A leucine, set on a strand between an aspartate and a glycine, offers an exposed nonpolar patch on a largely polar face of the target, a DUF3887 domain-containing protein. The binder is a helical minibinder of 90 residues.

Target sequence: MSFSTVDFKVFEKKLASAVDSAGSLDEIEAWLRAQQGVKSVQLTDYLMKSNPPQREFIVEFKMQNGSTVKKIVNIFDLGNRQFEFHELRDE

Starting binder: QLLREVALSEEDNNRFKRYRREMRLYVYAAADEGVPVDDVLAEIDRRFEAFLAELPDLSDEQRRYLRQYADNFRYYKREYLERAAAERAA

Backbone model:
């Protein structure tokens, strides 16, 4: 239902695995929205022009103390419907 | 310059997917075990070069793409490993 610091470490590992298995950004977004304690998910317009290109989601989490936290999920777009999670950072 | 998708053969893509999964598992395990950051980075570099050596038919463009991928992967894992090391010291 809500997140703590320990939960973010677990969440990050699960997220990395889910991204490895996903075939689209829509699938990643759906997975994120389905996680308990996630209040909102938005794929941003940001596209880092690098090799590989990078995309970002803004994810809002409900914390155990009742507050909310926004974090950035950074994803490599590897092409051929493959993605790789690289960073969960504070907004 | 617009970024573009690099076309690897199906076989090479499968090898790349396995390599990436194994690297992820290694980095997370090494961080949990407290392996020094520089040792993990050296192992990342060694594994990448071994992976490239398994792909004899890469074009120069494909090789350049994979090296850029590896540079970016290394950058993000260094940041992750430094944070993990800082948390252990706190």
């Amino acid at each position: 239902m809500s997140f703590s610091t320990v939960d973010f470490k677990v969440f990050e590992k699960k997220l990395a695995s889910a991204v490895d298995s996903a075939g689209s950004l829509d699938e990643i977004e759906a997975w994120l929205r389905a996680q308990q304690g996630v209040k909102s998910v938005q794929l941003t317009d940001y596209l880092m022009k690098s090799n590989p290109p990078q995309r970002e989601f803004i994810v809002e989490f409900k914390m155990q103390n009742g507050s909310t936290v926004k974090k950035i999920v950074n994803i490599f777009d590897l092409g051929n419907r493959q993605f790789e999670f690289h960073e969960l950072r504070d907004e | 310059q617009l970024l573009r998708e690099v076309a690897l053969s199906e076989e090479d893509n499968n090898r790349f997917k396995r390599y990436r999964r194994e690297m992820r598992l290694y980095v997370y395990a090494a961080a949990d075990e407290g392996v020094p950051v520089d040792d993990v980075l050296a192992e990342i570099d060694r594994r990448f070069e071994a992976f490239l050596a398994e792909l004899p038919d890469l074009s120069d463009e494909q090789r350049r793409y994979l090296r850029q991928y590896a540079d970016n992967f290394r950058y993000y894992k260094r940041e992750y490993l430094e944070r993990a090391a800082a948390e252990r010291a706190a």

Every structure and outcome here is a computed prediction, so the effects on binding are presumably fair estimates, but none is measured. Each trial edits the reference, the best design so far. Residues belong to the binder unless assigned to the target.

## Trial 1

In helix 1, R20 forms salt bridges with target D20 and E84 and contacts target L78 and Q82, while D32 pairs with target K13. What does R20H+D32E do?

It scores far below the starting design, which remains the reference. H20 still reaches target L78 and E84 but forms no salt bridge, and E32 has no steady partner. Histidine is shorter than arginine and mostly neutral, so lost charge pairing is a likely cause, though either edit could contribute.

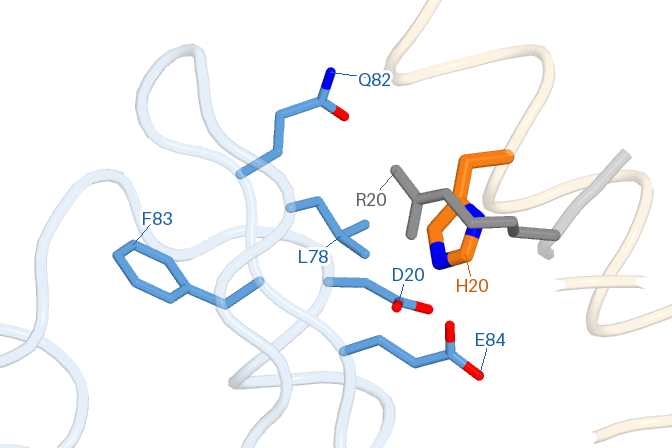
R20H near target D20, L78, Q82 and E84, with the old side chain gray, the new one orange and target residues blue. Throughout, dashed lines are the polar contacts of just the one model drawn; the discussion ignores those that don't recur across predictions.

## Trial 2

In helix 3, Y65 hydrogen-bonds to the backbone of target L78, and E87 has no lasting contact. How does Y65H+E87H compare?

The pair is predicted to destabilize the complex greatly and is dropped. Neither histidine holds on to the target. The shorter ring at 65 probably cannot span the distance that tyrosine does, but E87H may share the blame.

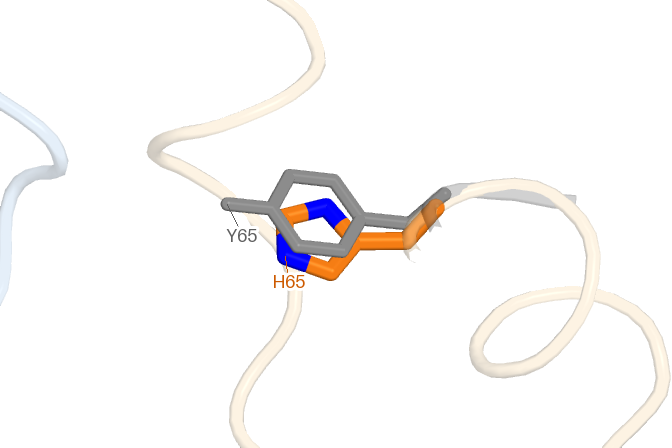
Y65H, with the old binder laid onto the new pose and no target residue near enough to draw.

## Trial 3

In the N-terminal loop, L3 grazes target N51, while E5 rests on target G79 and bonds to the backbone of target N80. What follows from L3F+E5S?

The variant is superior by the score and becomes the reference. F3 lies against target N51, P52, P53 and L78, and its backbone bonds to that asparagine. S5 only brushes the target. Aromatic rings pack well against prolines, which plausibly outweighs the contacts lost at 5.

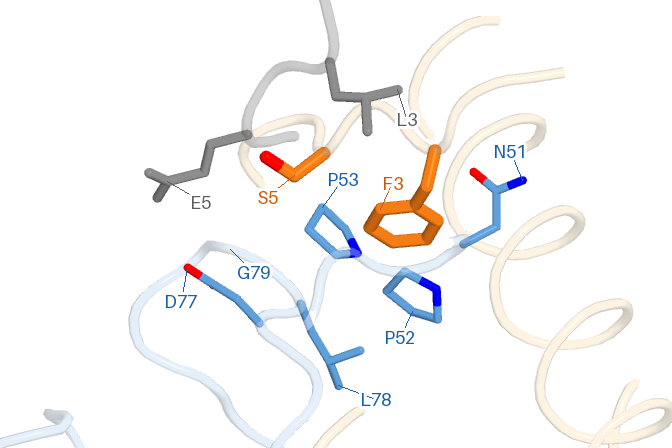
L3F+E5S near target N51, P52, P53, L78 and G79, with the old binder laid onto the new pose.

## Trial 4

N13, in helix 1, hydrogen-bonds to target Q82. R20 holds its acidic partners and now also bonds to the backbone of target F83. Where does N13L+R20E land?

It lands far below the reference and is discarded. The complex has no reliable predicted arrangement. A glutamate between target D20 and E84 would replace attraction with repulsion, a likely cause, although N13L is not tested alone.

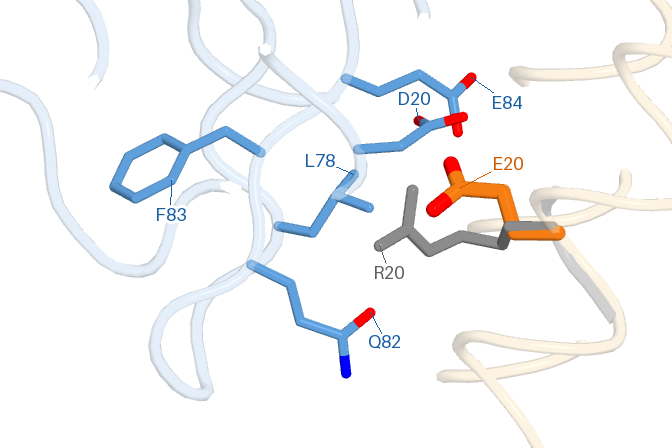
R20E near target D20, Q82, F83 and E84, with the variant laid onto the earlier design's pose.

## Trial 5

N13 has its bond to target Q82, and Q68 in helix 3 now has no steady partner. What is the effect of N13V+Q68V?

The score is essentially unchanged, and the reference stays. V13 packs against target N80 and Q82, V68 makes no lasting contact, and L8 gains packing and a backbone bond with target N80. These gains may simply offset the lost hydrogen bond.

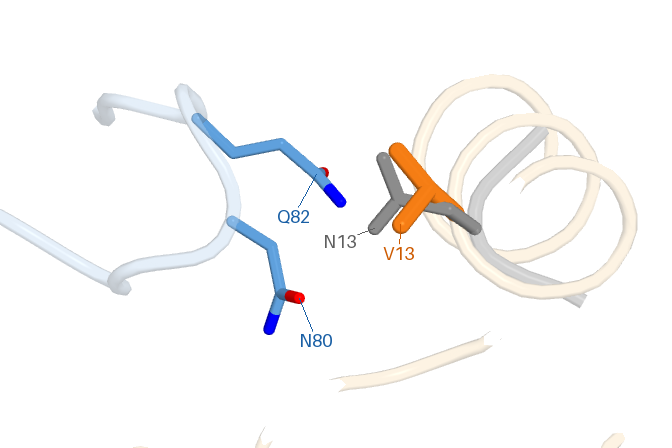
N13V beside target N80 and Q82.

## Trial 6

N72, in helix 3, sits against target N51 and P52 and bonds to the backbone of that asparagine. How does the similarly shaped N72D fare?

It is inferior by the score and is not kept. The packing survives, but the hydrogen bond goes. Asparagine can donate to a backbone carbonyl and aspartate cannot, so the edit probably leaves an unpaired charge at the interface.

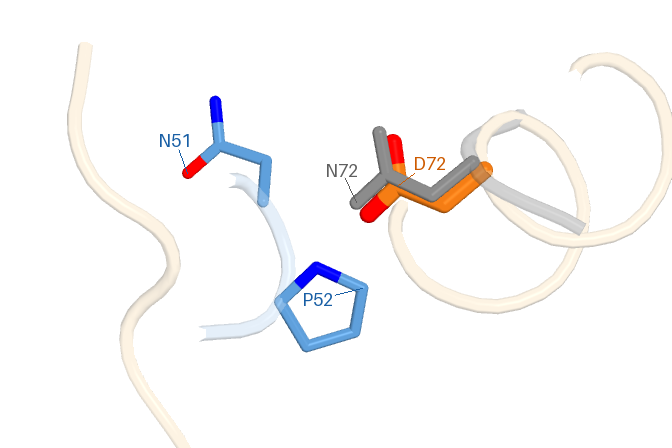
N72D beside target N51 and P52.

## Trial 7

N13 still bonds to target Q82. What happens with N13A alone?

It is predicted to stabilize the complex, giving a new reference. A13 bonds to target Q82 through its own backbone, and L8 engages target N80. The V13 variant gained the same L8 contacts without improving, so they are unlikely to be the whole reason. A small side chain may let the backbone approach more closely, and alanine also suits a helix.

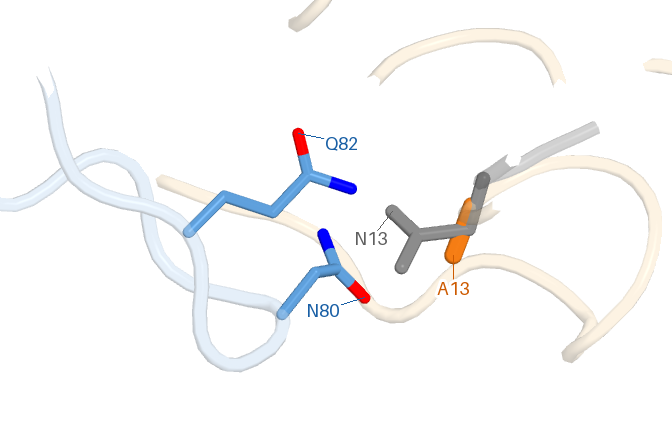
N13A beside target N80 and Q82.

## Trial 8

In the N-terminal loop, Q1 lightly touches target N51, and the backbone of V6 bonds to target N80. What comes of Q1N+V6T?

The variant scores far below the reference and is set aside. N1 grazes target L47, and T6 has no steady contact. Although some packing appears elsewhere, F3 leaves target P52 and L8 stops packing against target N80. The loop seems to shift as a whole, and either edit could be responsible.

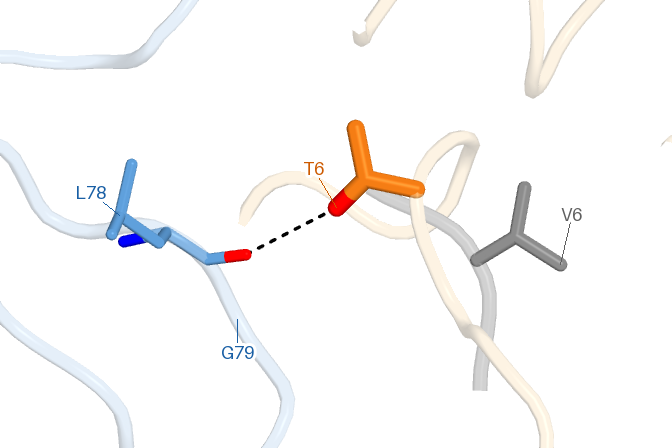
V6T near target L78 and G79.

## Trial 9

Y69, in helix 3, covers target L78 and E84 and hydrogen-bonds to the glutamate. What does Y69A do?

It scores about level with the reference, which stands. A69 only skims target L78, and R20 loses its salt bridge to target E84. However, F73 now packs against that glutamate, and K17 bonds to the backbone of target A22 and R81. These new contacts may compensate for the missing ring.

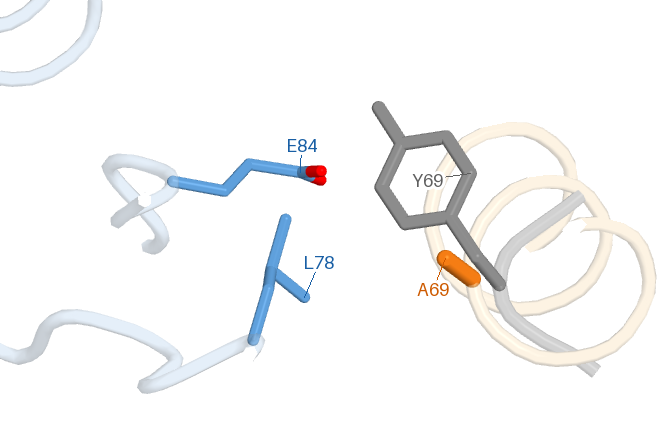
Y69A beside target L78 and E84.

## Trial 10

L2, in the N-terminal loop, just brushes target N51. How does the small, polar serine of L2S compare?

There is no appreciable change in score, so L2 is retained. S2 makes the same faint contact, suggesting that this side chain contributes little.

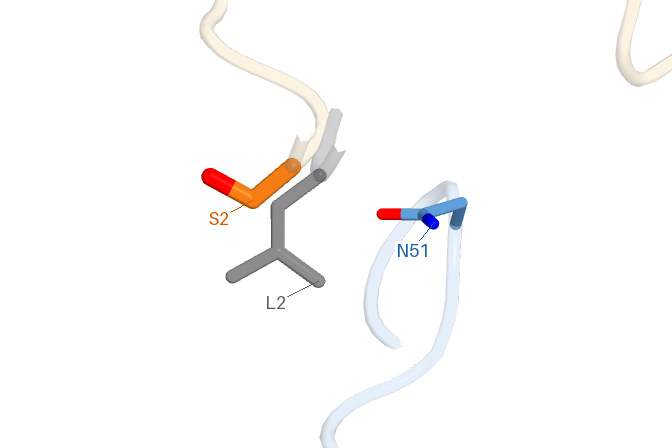
L2S beside target N51.

## Trial 11

R20 links target D20, L78, Q82, F83 and E84, while N72 contacts target N51 and P52. What is the result of R20H+N72T?

The pair is far inferior by the score and is rejected. The binder can no longer be placed with confidence. Both variants carrying H20 fare badly, which points toward the loss of arginine, but each includes another edit, and position 72 is itself sensitive.

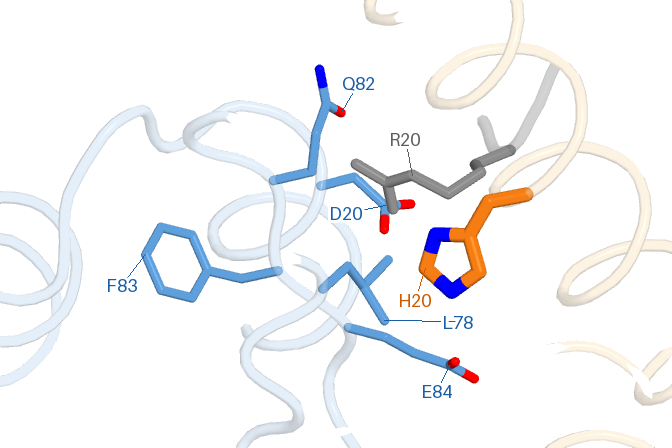
R20H near target D20, L78, Q82, F83 and E84.

## Trial 12

F3 lies across target N51, P52, P53 and L78, and F16 in helix 1 packs against target Q82. How does F3L+F16R score?

It scores below the reference and is not carried forward. R16 bonds to target Q82 and the backbone of target L78 and G79, but L3 packs only against target S50. V6 also loses its bond to target N80. The new polar contacts apparently fail to repay the loosening of the loop.

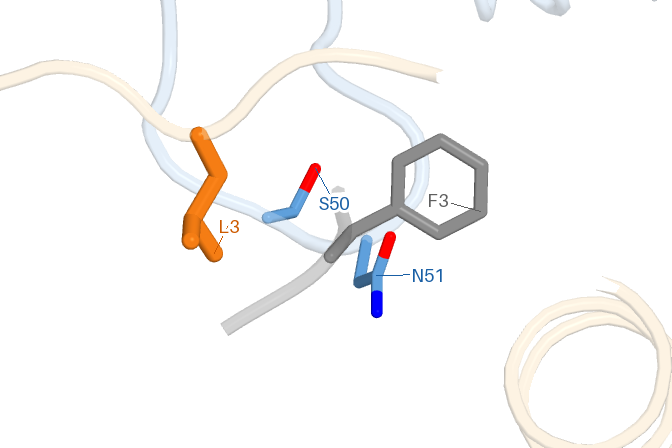
F3L near target S50 and N51, with the old binder laid onto the new pose.

## Trial 13

F3 has the same contacts, including its backbone bond to target N51. What does F3L do by itself?

It is predicted to destabilize the complex, so F3 stays. L3 keeps only its packing against target N51, while L2 picks up target K49. Leucine seems unable to cover the prolines as the ring does. This supports crediting F3 in trial 3, and means that R16 need not have been harmful in trial 12.

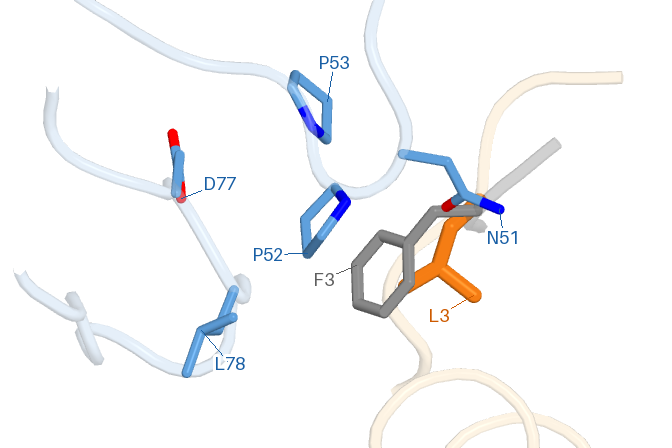
F3L near target N51, P52, P53 and L78.

## Trial 14

K17, in helix 1, lies along target S21 and Q82, and Y76, in helix 3, packs against target F76 and H86. What follows from K17H+Y76N?

The score falls far below that of the reference, which is kept. H17 trades the lysine's packing for a bond to the backbone of target D20, and L8 no longer packs against target N80. N76 touches the same rings as before, presumably over less area. The contacts do not fully explain so large a drop.

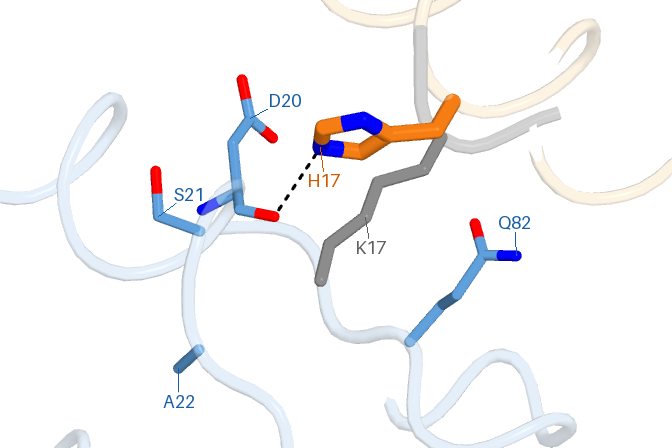
K17H near target D20, S21, A22 and Q82.

## Trial 15

L8 holds target N80 by packing and a backbone bond, and Y69 covers target L78 and E84. How does L8K+Y69K fare?

It is predicted to destabilize the complex severely and is abandoned. No dependable pose emerges. Since alanine is tolerated at 69, losing the tyrosine is an unlikely sole cause. A charge beside target L78, or the loss of leucine from the loop, may be to blame.

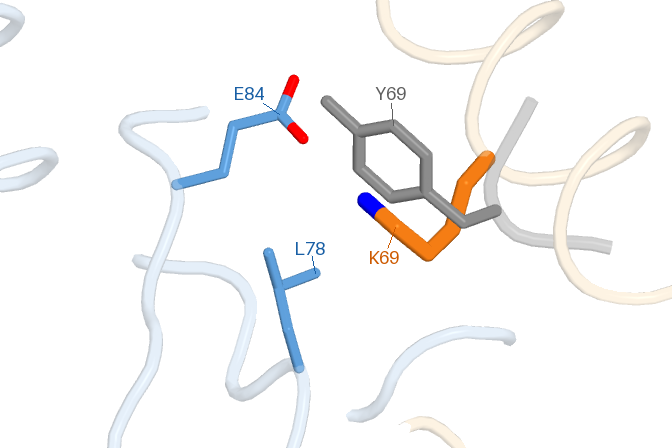
Y69K near target L78 and E84.

## Trial 16

K17 stretches along target S21 and Q82. What does the single edit K17V do?

The variant is inferior by the score, leaving the reference in place. V17 hardly reaches target D20 and Q82. Along the same helix, R20, R24 and Y28 lose packing against target Q82, S17 and K13, respectively. A short, branched side chain probably lacks the reach needed here and may unsettle the helix.

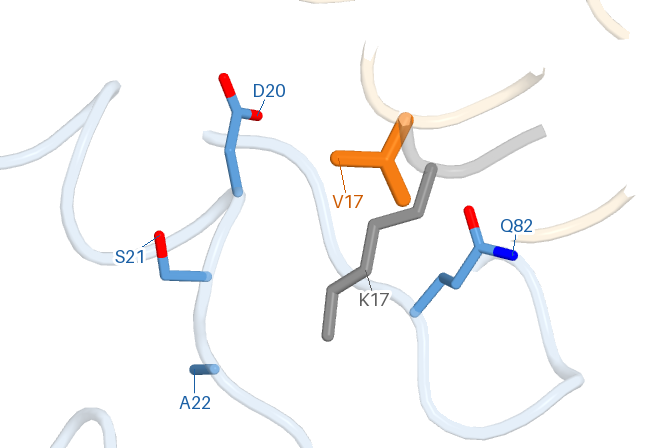
K17V near target D20, S21, A22 and Q82.

## Trial 17

K17 packs against target S21 and Q82, while F73 in helix 3 makes only glancing contact with target E84. What is the effect of K17R+F73G?

The pair scores above the reference and replaces it. R17 keeps the packing against target Q82 and bonds to the backbone of target D20, A22 and R81. G73 has no steady contact, but K77 gains a salt bridge to target E84. Arginine's branched tip suits a cluster of backbone carbonyls, and removing the ring may make room for K77. Neither edit is isolated.

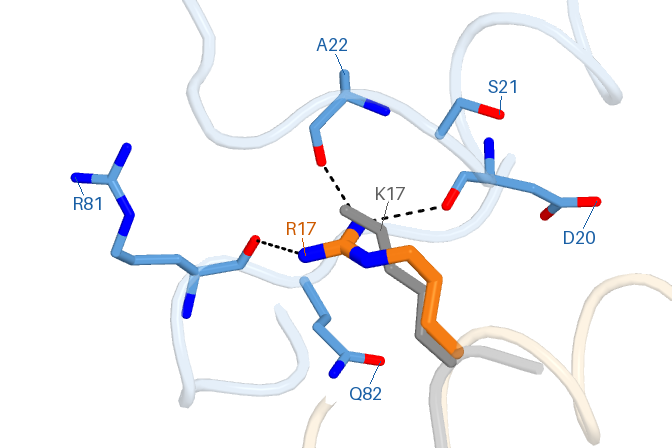
K17R near target D20, S21, A22, R81 and Q82.

## What this target wants

The best design carries L3F+E5S+N13A+K17R+F73G. It scores far above the start, and its interface is predicted with confidence.

Final binder: QLFRSVALSEEDANRFRRYRREMRLYVYAAADEGVPVDDVLAEIDRRFEAFLAELPDLSDEQRRYLRQYADNGRYYKREYLERAAAERAA

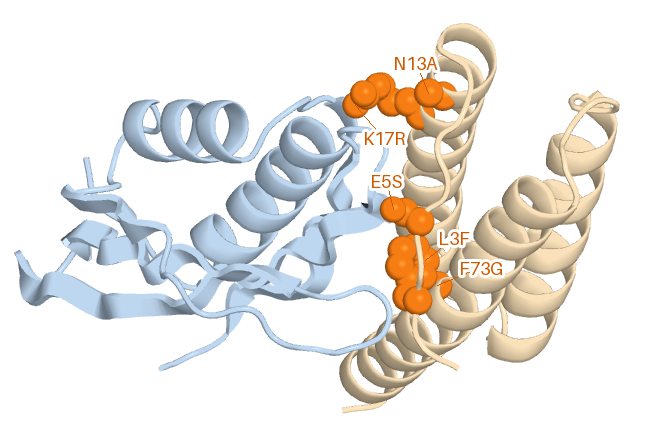
The final complex, with the target pale blue, the binder pale orange and side chains that differ from the start as orange spheres.

In the N-terminal loop, the predictions favor an aromatic ring at 3, over target P52, P53 and L78, with V6 and L8 placing their backbone against target N80. In helix 1, they favor a small residue at 13 near target Q82 and long, basic side chains at 17 and 20. R17 reaches the target's backbone, while R20 bridges target D20 and E84. R24 and D32 add salt bridges to target D20 and K13.

In helix 3, they favor a neutral amide over an acid at 72, beside target N51. The tyrosines at 65, near target L78, and 76, against target F76 and H86, appear worth keeping, though both were changed only in paired edits. Positions 2 and 69 tolerate serine and alanine, respectively.

The predictions argue against leucine at 3, valine at 17 and aspartate at 72. Less certainly, they also disfavor histidine or glutamate at 20 and edits that pull the loop away from target N80.